# Editing a minibinder against an Actinoplanes glyoxalase-family protein

The starting design is an 88-residue minibinder that lays its first strand alongside a strand of the target, a glyoxalase/bleomycin resistance protein/dioxygenase superfamily member from Actinoplanes.

Target: MSVHYEVVVSCFLEAHTPDTVLDTLFWLLGLTDERPWHLGDDTFPYQTFDPDPASRLPGGDLALFQQQKRGFGPHGDIVEWGLHVRVLVPDEGMGEIHEFLELIEPHVSGAGYGGHIREENDATQIDIFHFASGSIQPN

Starting design: GRIYVNMQVNDYDEENKQKLKKAFRFVFSNNGVDVSDETLDELADLVFEDMEKFIELFEEVFEEYGVDVEVKKAEIKNGVLRMEIKVN

Computed backbone of the complex, before any changes:
Amino acid sequence: MSVHYEVVVSCFLEAHTPDTVLDTLFWLLGLTDERPWHLGDDTFPYQTFDPDPASRLPGGDLALFQQQKRGFGPHGDIVEWGLHVRVLVPDEGMGEIHEFLELIEPHVSGAGYGGHIREENDATQIDIFHFASGSIQPN
Amino acid sequence: GRIYVNMQVNDYDEENKQKLKKAFRFVFSNNGVDVSDETLDELADLVFEDMEKFIELFEEVFEEYGVDVEVKKAEIKNGVLRMEIKVN
């Protein structure tokens, strides 16, 4: 059996996040059965953030994605997408996690804690990542 | 705006019931609704017992606070609750 990782992503995406990014998120989250045609054959082949009923994470897998009012602007309310996922990912899927973080990085609203990656059976090491100015920063 | 909730809820048990109540409280609170623990308890039970009644009560709770919502989708499939909610 391969090594598995707990992956947590927690962030807001800017109101002007491109539809291509949102469509990819809808696929990854399991909100649609139709993989976006604009993705290449090897790009995000699986719905990685779709909760897995076989997950053994304490409290299980979770995917929350909602539009949230964040403030007021010249054209009314500023509404952003709040994203929070917690999923168990096999080692062979971790390359896609890094690709996903790169995909959303330019569109993340604000700076700060963006999530973490922890090997399921490793109680002592956790890789925390932060978003700053639309980029991923090492802890 | 839209709210999507997908969460693993393999069985009807106390642990999964408490997870549901926390998730629902989060959704309500983000929309300005201060829901009672008793109502959350009923909602969590209805998810497993009667999804149609769950939807009715869920929408009624929002409506009591003047929040117009429509549950576009609510189902448990393969141990996962999947919800889509539209909030005006």

Binder R2, Y4, N6 and Q8 pair backbone to backbone with target Q67, F65, A63 and D61. The binder's first helix rests against target G59 and L64, while its third strand meets target D50 and P51.

All structures and binding effects here are model predictions, and experiments might show otherwise. Each step edits the template, meaning the best design so far.

## Step 1: E15->L

Is the binder predicted to bind better or worse after E15->L? Worse. In the first helix, E15 only grazes target G59, and leucine finds no lasting contact. Leaving a hydrophobic group exposed may be costly, though the contacts say little. The template keeps E15.

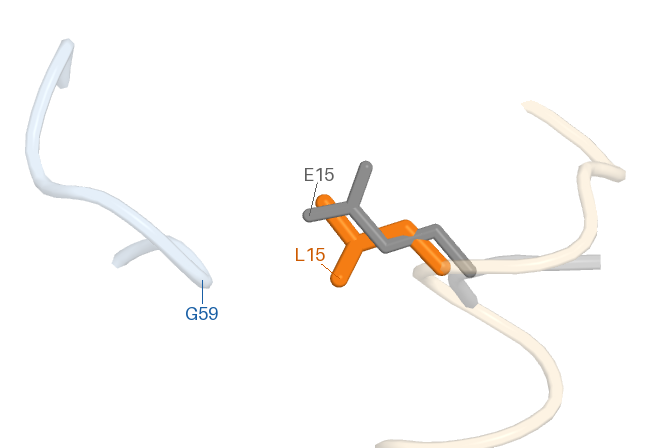
E15->L near target G59, with the old side chain gray, the new one orange and target residues blue. The close-ups each come from a single predicted structure, whose polar contacts are dashed; only those that persist from model to model count as bonds in the text.

## Step 2: N30->L

Does N30->L give better predicted affinity than the template has? Yes, it does. Further along the helix, N30 just brushes target Q66 and Q68, whereas leucine packs against target L64. Binder F26 also gains target L62 and H84, although binder K19 loses its hydrogen bond to target G59. Better coverage of this largely hydrophobic patch probably explains the gain. L30 enters the template.

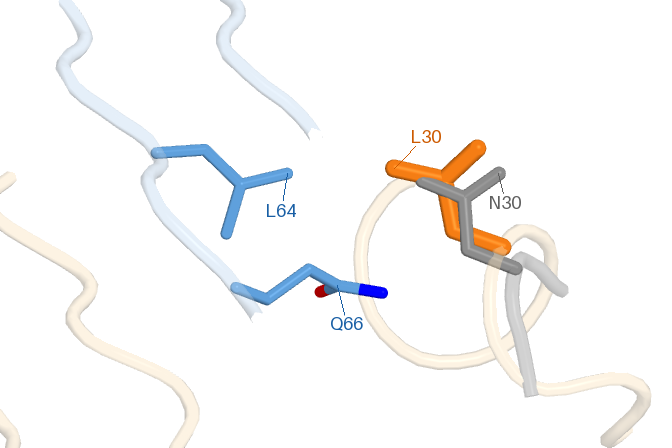
N30->L with target L64 and Q66, the old binder superimposed on the new pose.

## Step 3: V80->K

Is the V80->K variant expected to bind better, worse or the same? Better. On the third strand, valine touches target P51. Lysine keeps that contact and reaches target D50, forming a salt bridge there as binder R82 gives up its own. Binder N6 adds hydrogen bonds to target D50 and G30, and binder M7 meets target L62. A long, positive side chain seems well matched to a proline beside an aspartate. K80 is carried forward.

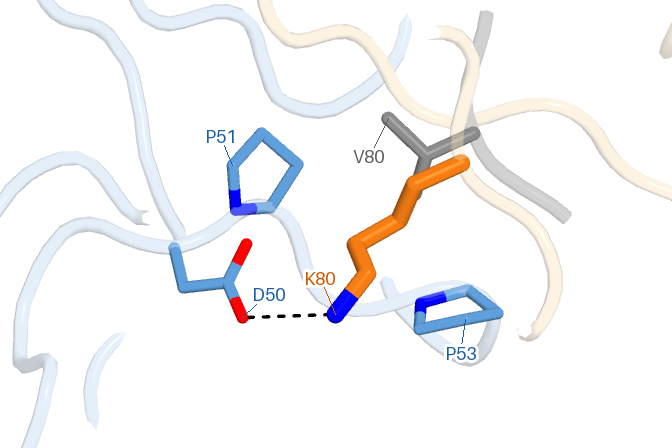
V80->K with target D50, P51 and P53.

## Step 4: K19->E

Is K19->E likely to hurt the interaction? No, it probably stays the same. Both helix residues lie against target G59, and the hydrogen bond to the target backbone moves from S55 to G59. Binder N10 loses its bond to target P53, and binder F26 loses target L64. Charge appears to matter little here. K19 stays.

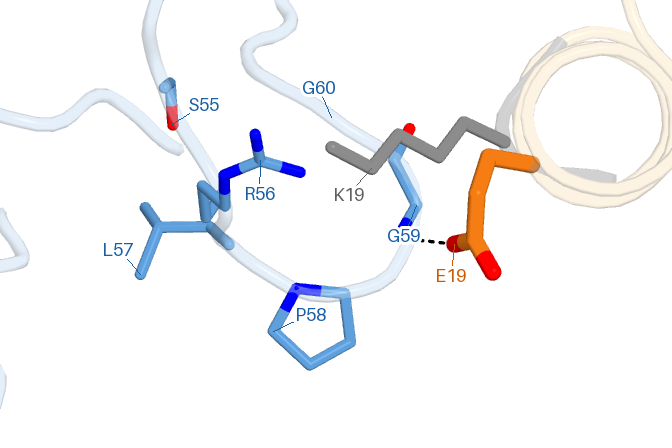
K19->E beside the target loop from S55 to G60.

## Step 5: A23->N

How does A23->N alter the modelled interaction? It leaves it essentially unaltered. This helix alanine has no stable partner on the target. Asparagine touches target L62 and hydrogen-bonds to target R86 and the G59 backbone. Those bonds may only repay the cost of stripping water from the amide. A23 stays.

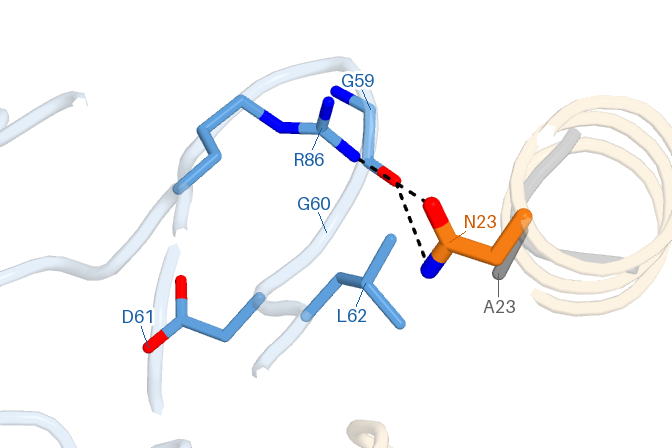
A23->N with target G59, G60, D61, L62 and R86.

## Step 6: L30->Q

Does predicted binding survive L30->Q intact? Yes, and it improves. In the current template, leucine sits against target L64 and H84. Glutamine keeps both and hydrogen-bonds to H84, while binder V5 loses target L64. The site may suit a side chain long enough to pack but polar at its tip. Q30 joins the template.

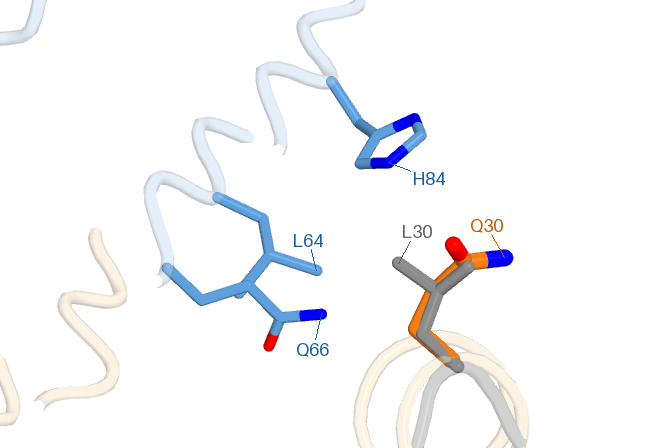
L30->Q with target L64, Q66 and H84.

## Step 7: F26->M

Would the binder bind better or worse after F26->M? Far worse, by the prediction. From the helix, binder F26 spans target L62, L64 and H84, but methionine reaches only L62. The bond from binder Q30 to target H84 goes too, as do the contacts of binder M7 with target L62 and binder K19 with target P58. A flexible chain apparently cannot replace the broad ring. F26 stays.

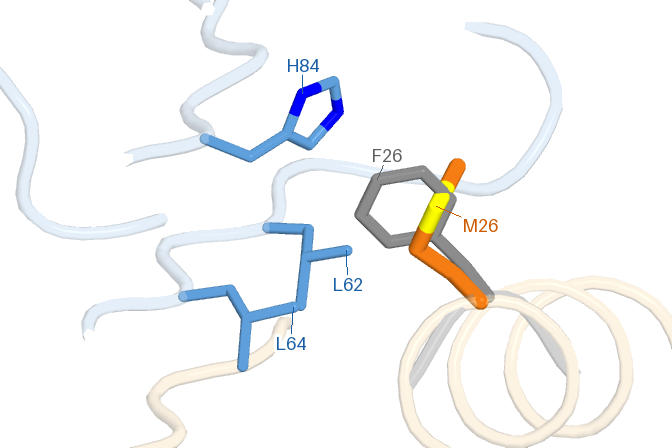
F26->M with target L62, L64 and H84.

## Step 8: Q8->P

Does Q8->P improve the computed affinity? No, it is about equal. On the first strand, glutamine hydrogen-bonds to the backbone of target D52, P53, S55 and D61. Proline forfeits these bonds, including the strand pairing, but nestles against target P51, D52, P53 and D61. Binder N10 and K80 also settle against target P53, so packing may offset the loss. Q8 stays.

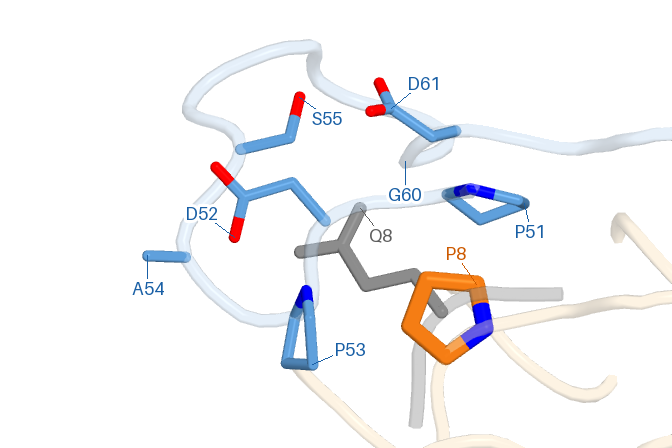
Q8->P with target P51 to S55, G60 and D61.

## Step 9: F26->N

Is the F26->N variant predicted to be better, worse or the same? Much worse. Asparagine hydrogen-bonds to target Q66 but abandons the ring's contacts with target L62, L64 and H84. Binder Q8 also loses target D52. Together with the methionine result, this suggests the patch needs a large, flat hydrophobic group. The template keeps F26.

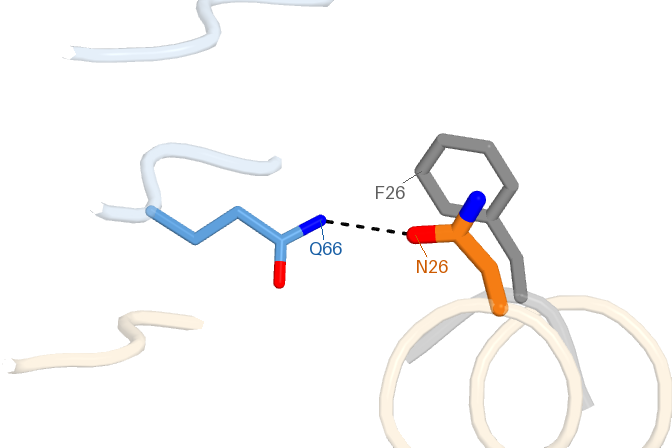
F26->N with target Q66, the old binder superimposed on the new pose.

## Step 10: N31->E

Is N31->E likely to hurt binding? Yes, it likely hurts a great deal. Either residue at this helix position hydrogen-bonds to target Q66, so the direct contact does not explain the drop. Elsewhere, binder M7 loses target L62, binder K19 loses target P58, and binder Q30 loses its bond to target H84. The added length or charge may unsettle the helix's fit. N31 stays.

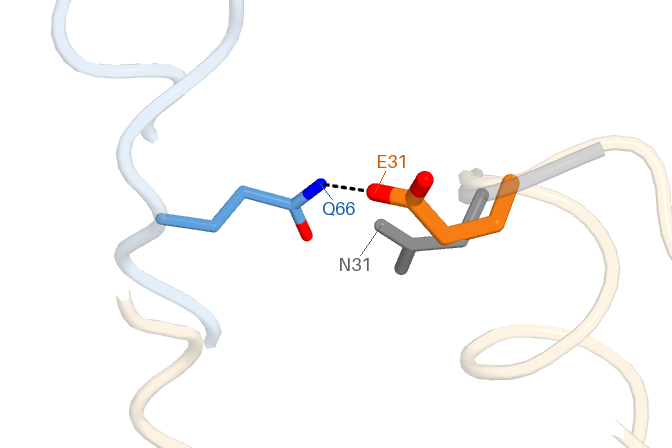
N31->E with target Q66.

## Step 11: R2->E

What does R2->E do to the predicted interaction? Next to nothing. Both residues hydrogen-bond to target Q67 through the first strand's backbone, which presumably explains why reversing the charge is tolerated. R2 stays.

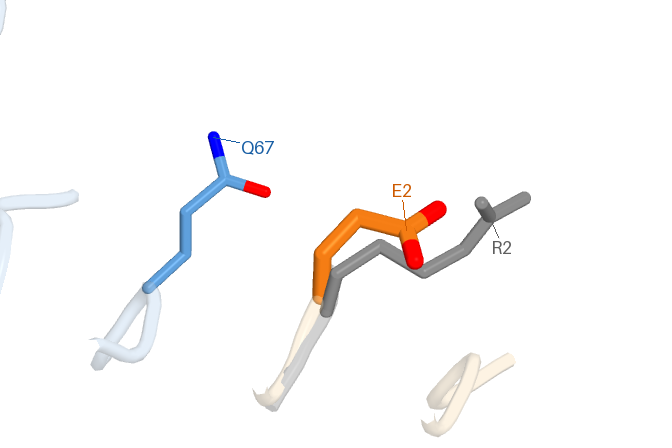
R2->E with target Q67.

## Step 12: A23->N

Does modelled binding survive A23->N, now that the template carries Q30? Yes, intact, and with no gain. Where alanine makes no firm contact, asparagine again reaches target L62 and R86, this time bonding to the target D61 backbone. Once more, extra contacts bring no evident benefit. A23 stays.

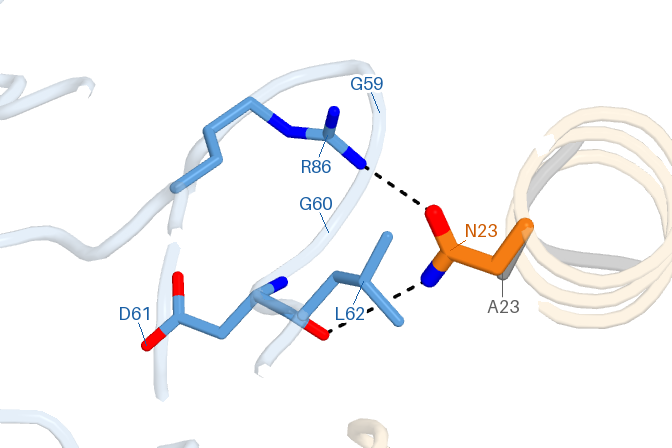
A23->N with target G59 to L62 and R86.

## Step 13: Y4->I

Is binding expected to be better or worse after Y4->I? Far worse. Tyrosine projects from the paired strand onto target F26, L31, F65 and W81. With isoleucine, the complex cannot be modelled reliably, so its contacts are unknown. The smaller, branched side chain probably fails to cover this aromatic-rich surface. Y4 stays.

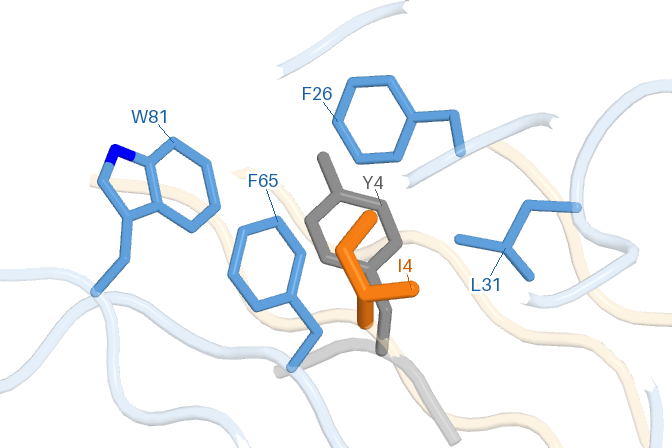
Y4->I with target F26, L31, F65 and W81.

## Step 14: R25->A

Does R25->A raise the predicted affinity? No, it remains about equal. Neither residue at this helix position engages the target consistently, so there seems little to win or lose. R25 stays.

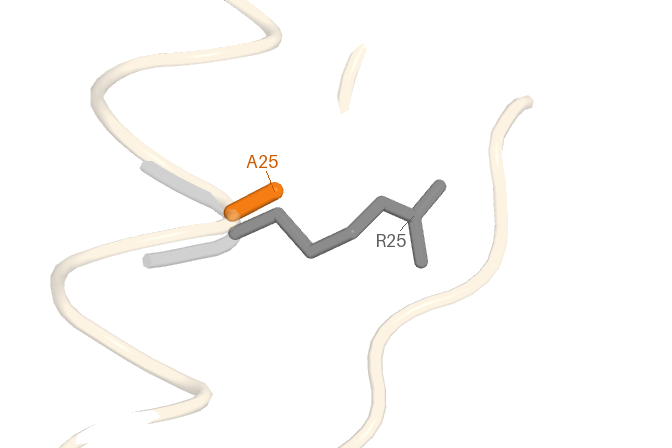
R25->A, with no target residue near enough to draw.

## Step 15: K19->R

Is the K19->R variant computed to bind better, worse or the same? About the same. Lysine rests on target P58 and G59. Arginine rests on target G59 and G60 and hydrogen-bonds to the target L57 backbone. As with glutamate, one long, polar side chain seems as good as another against this loop. K19 stays.

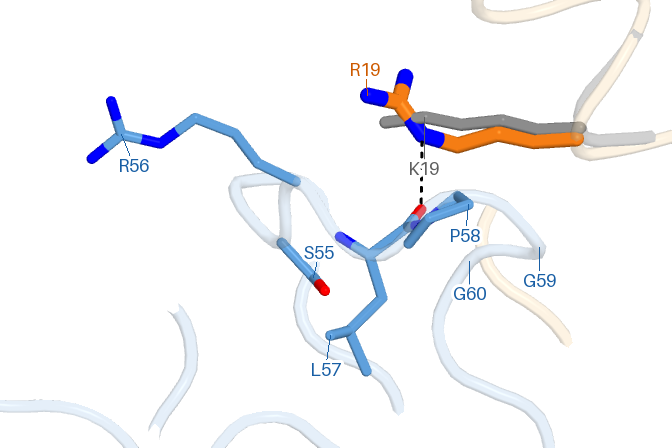
K19->R beside the target loop from S55 to G60.

## Step 16: Q30->E

Is Q30->E likely to harm the interaction? No, it probably stays the same. Glutamate keeps target L64 but loses both the packing and the hydrogen bond with target H84. That bond therefore seems dispensable, and is unlikely to be the whole reason glutamine outdoes leucine. Q30 stays.

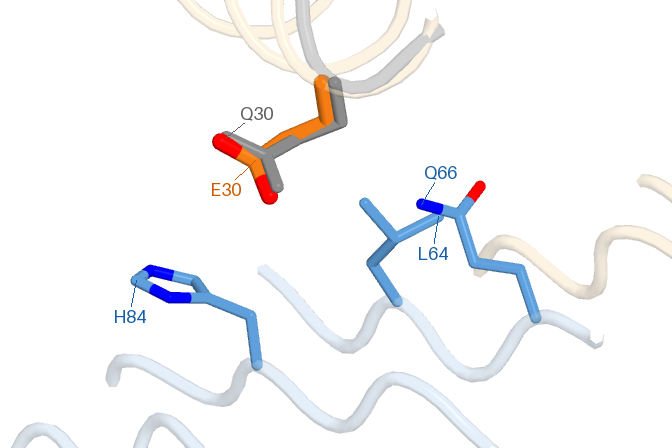
Q30->E with target L64, Q66 and H84.

## What this target wants from a binder

The best design carries N30->Q, reached by way of leucine, and V80->K. It is predicted to bind far better than the start, with a confidently modelled interface.

Final design: GRIYVNMQVNDYDEENKQKLKKAFRFVFSQNGVDVSDETLDELADLVFEDMEKFIELFEEVFEEYGVDVEVKKAEIKNGKLRMEIKVN

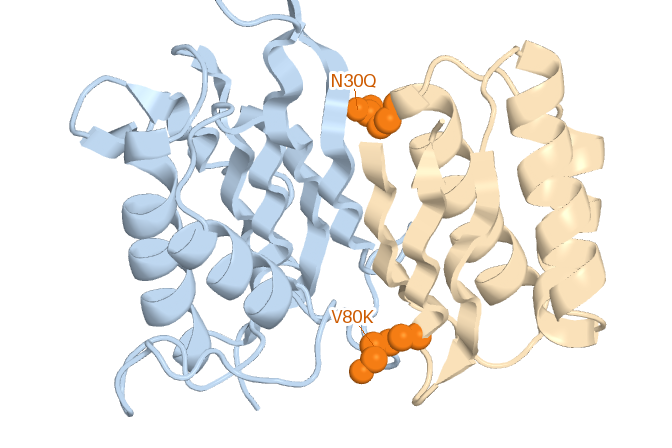
The final complex, with the target pale blue, the binder pale orange and side chains that differ from the start as orange spheres.

The predictions favor a binder strand paired along target D61 to Q67, with an aromatic anchor on each side. Binder Y4 covers target F26, L31, F65 and W81, while binder F26 covers target L62, L64 and H84. They also favor a long, polar-tipped residue at binder position 30 against target L64, lysine at 80 beside target D50 and P51, and keeping asparagine at 31 by target Q66.

Binder positions 2, 8, 19, 23 and 25 tolerate the edits tried, without predicted gain. The changes to avoid are non-aromatic replacements for either anchor, glutamate at 31 and leucine at 15.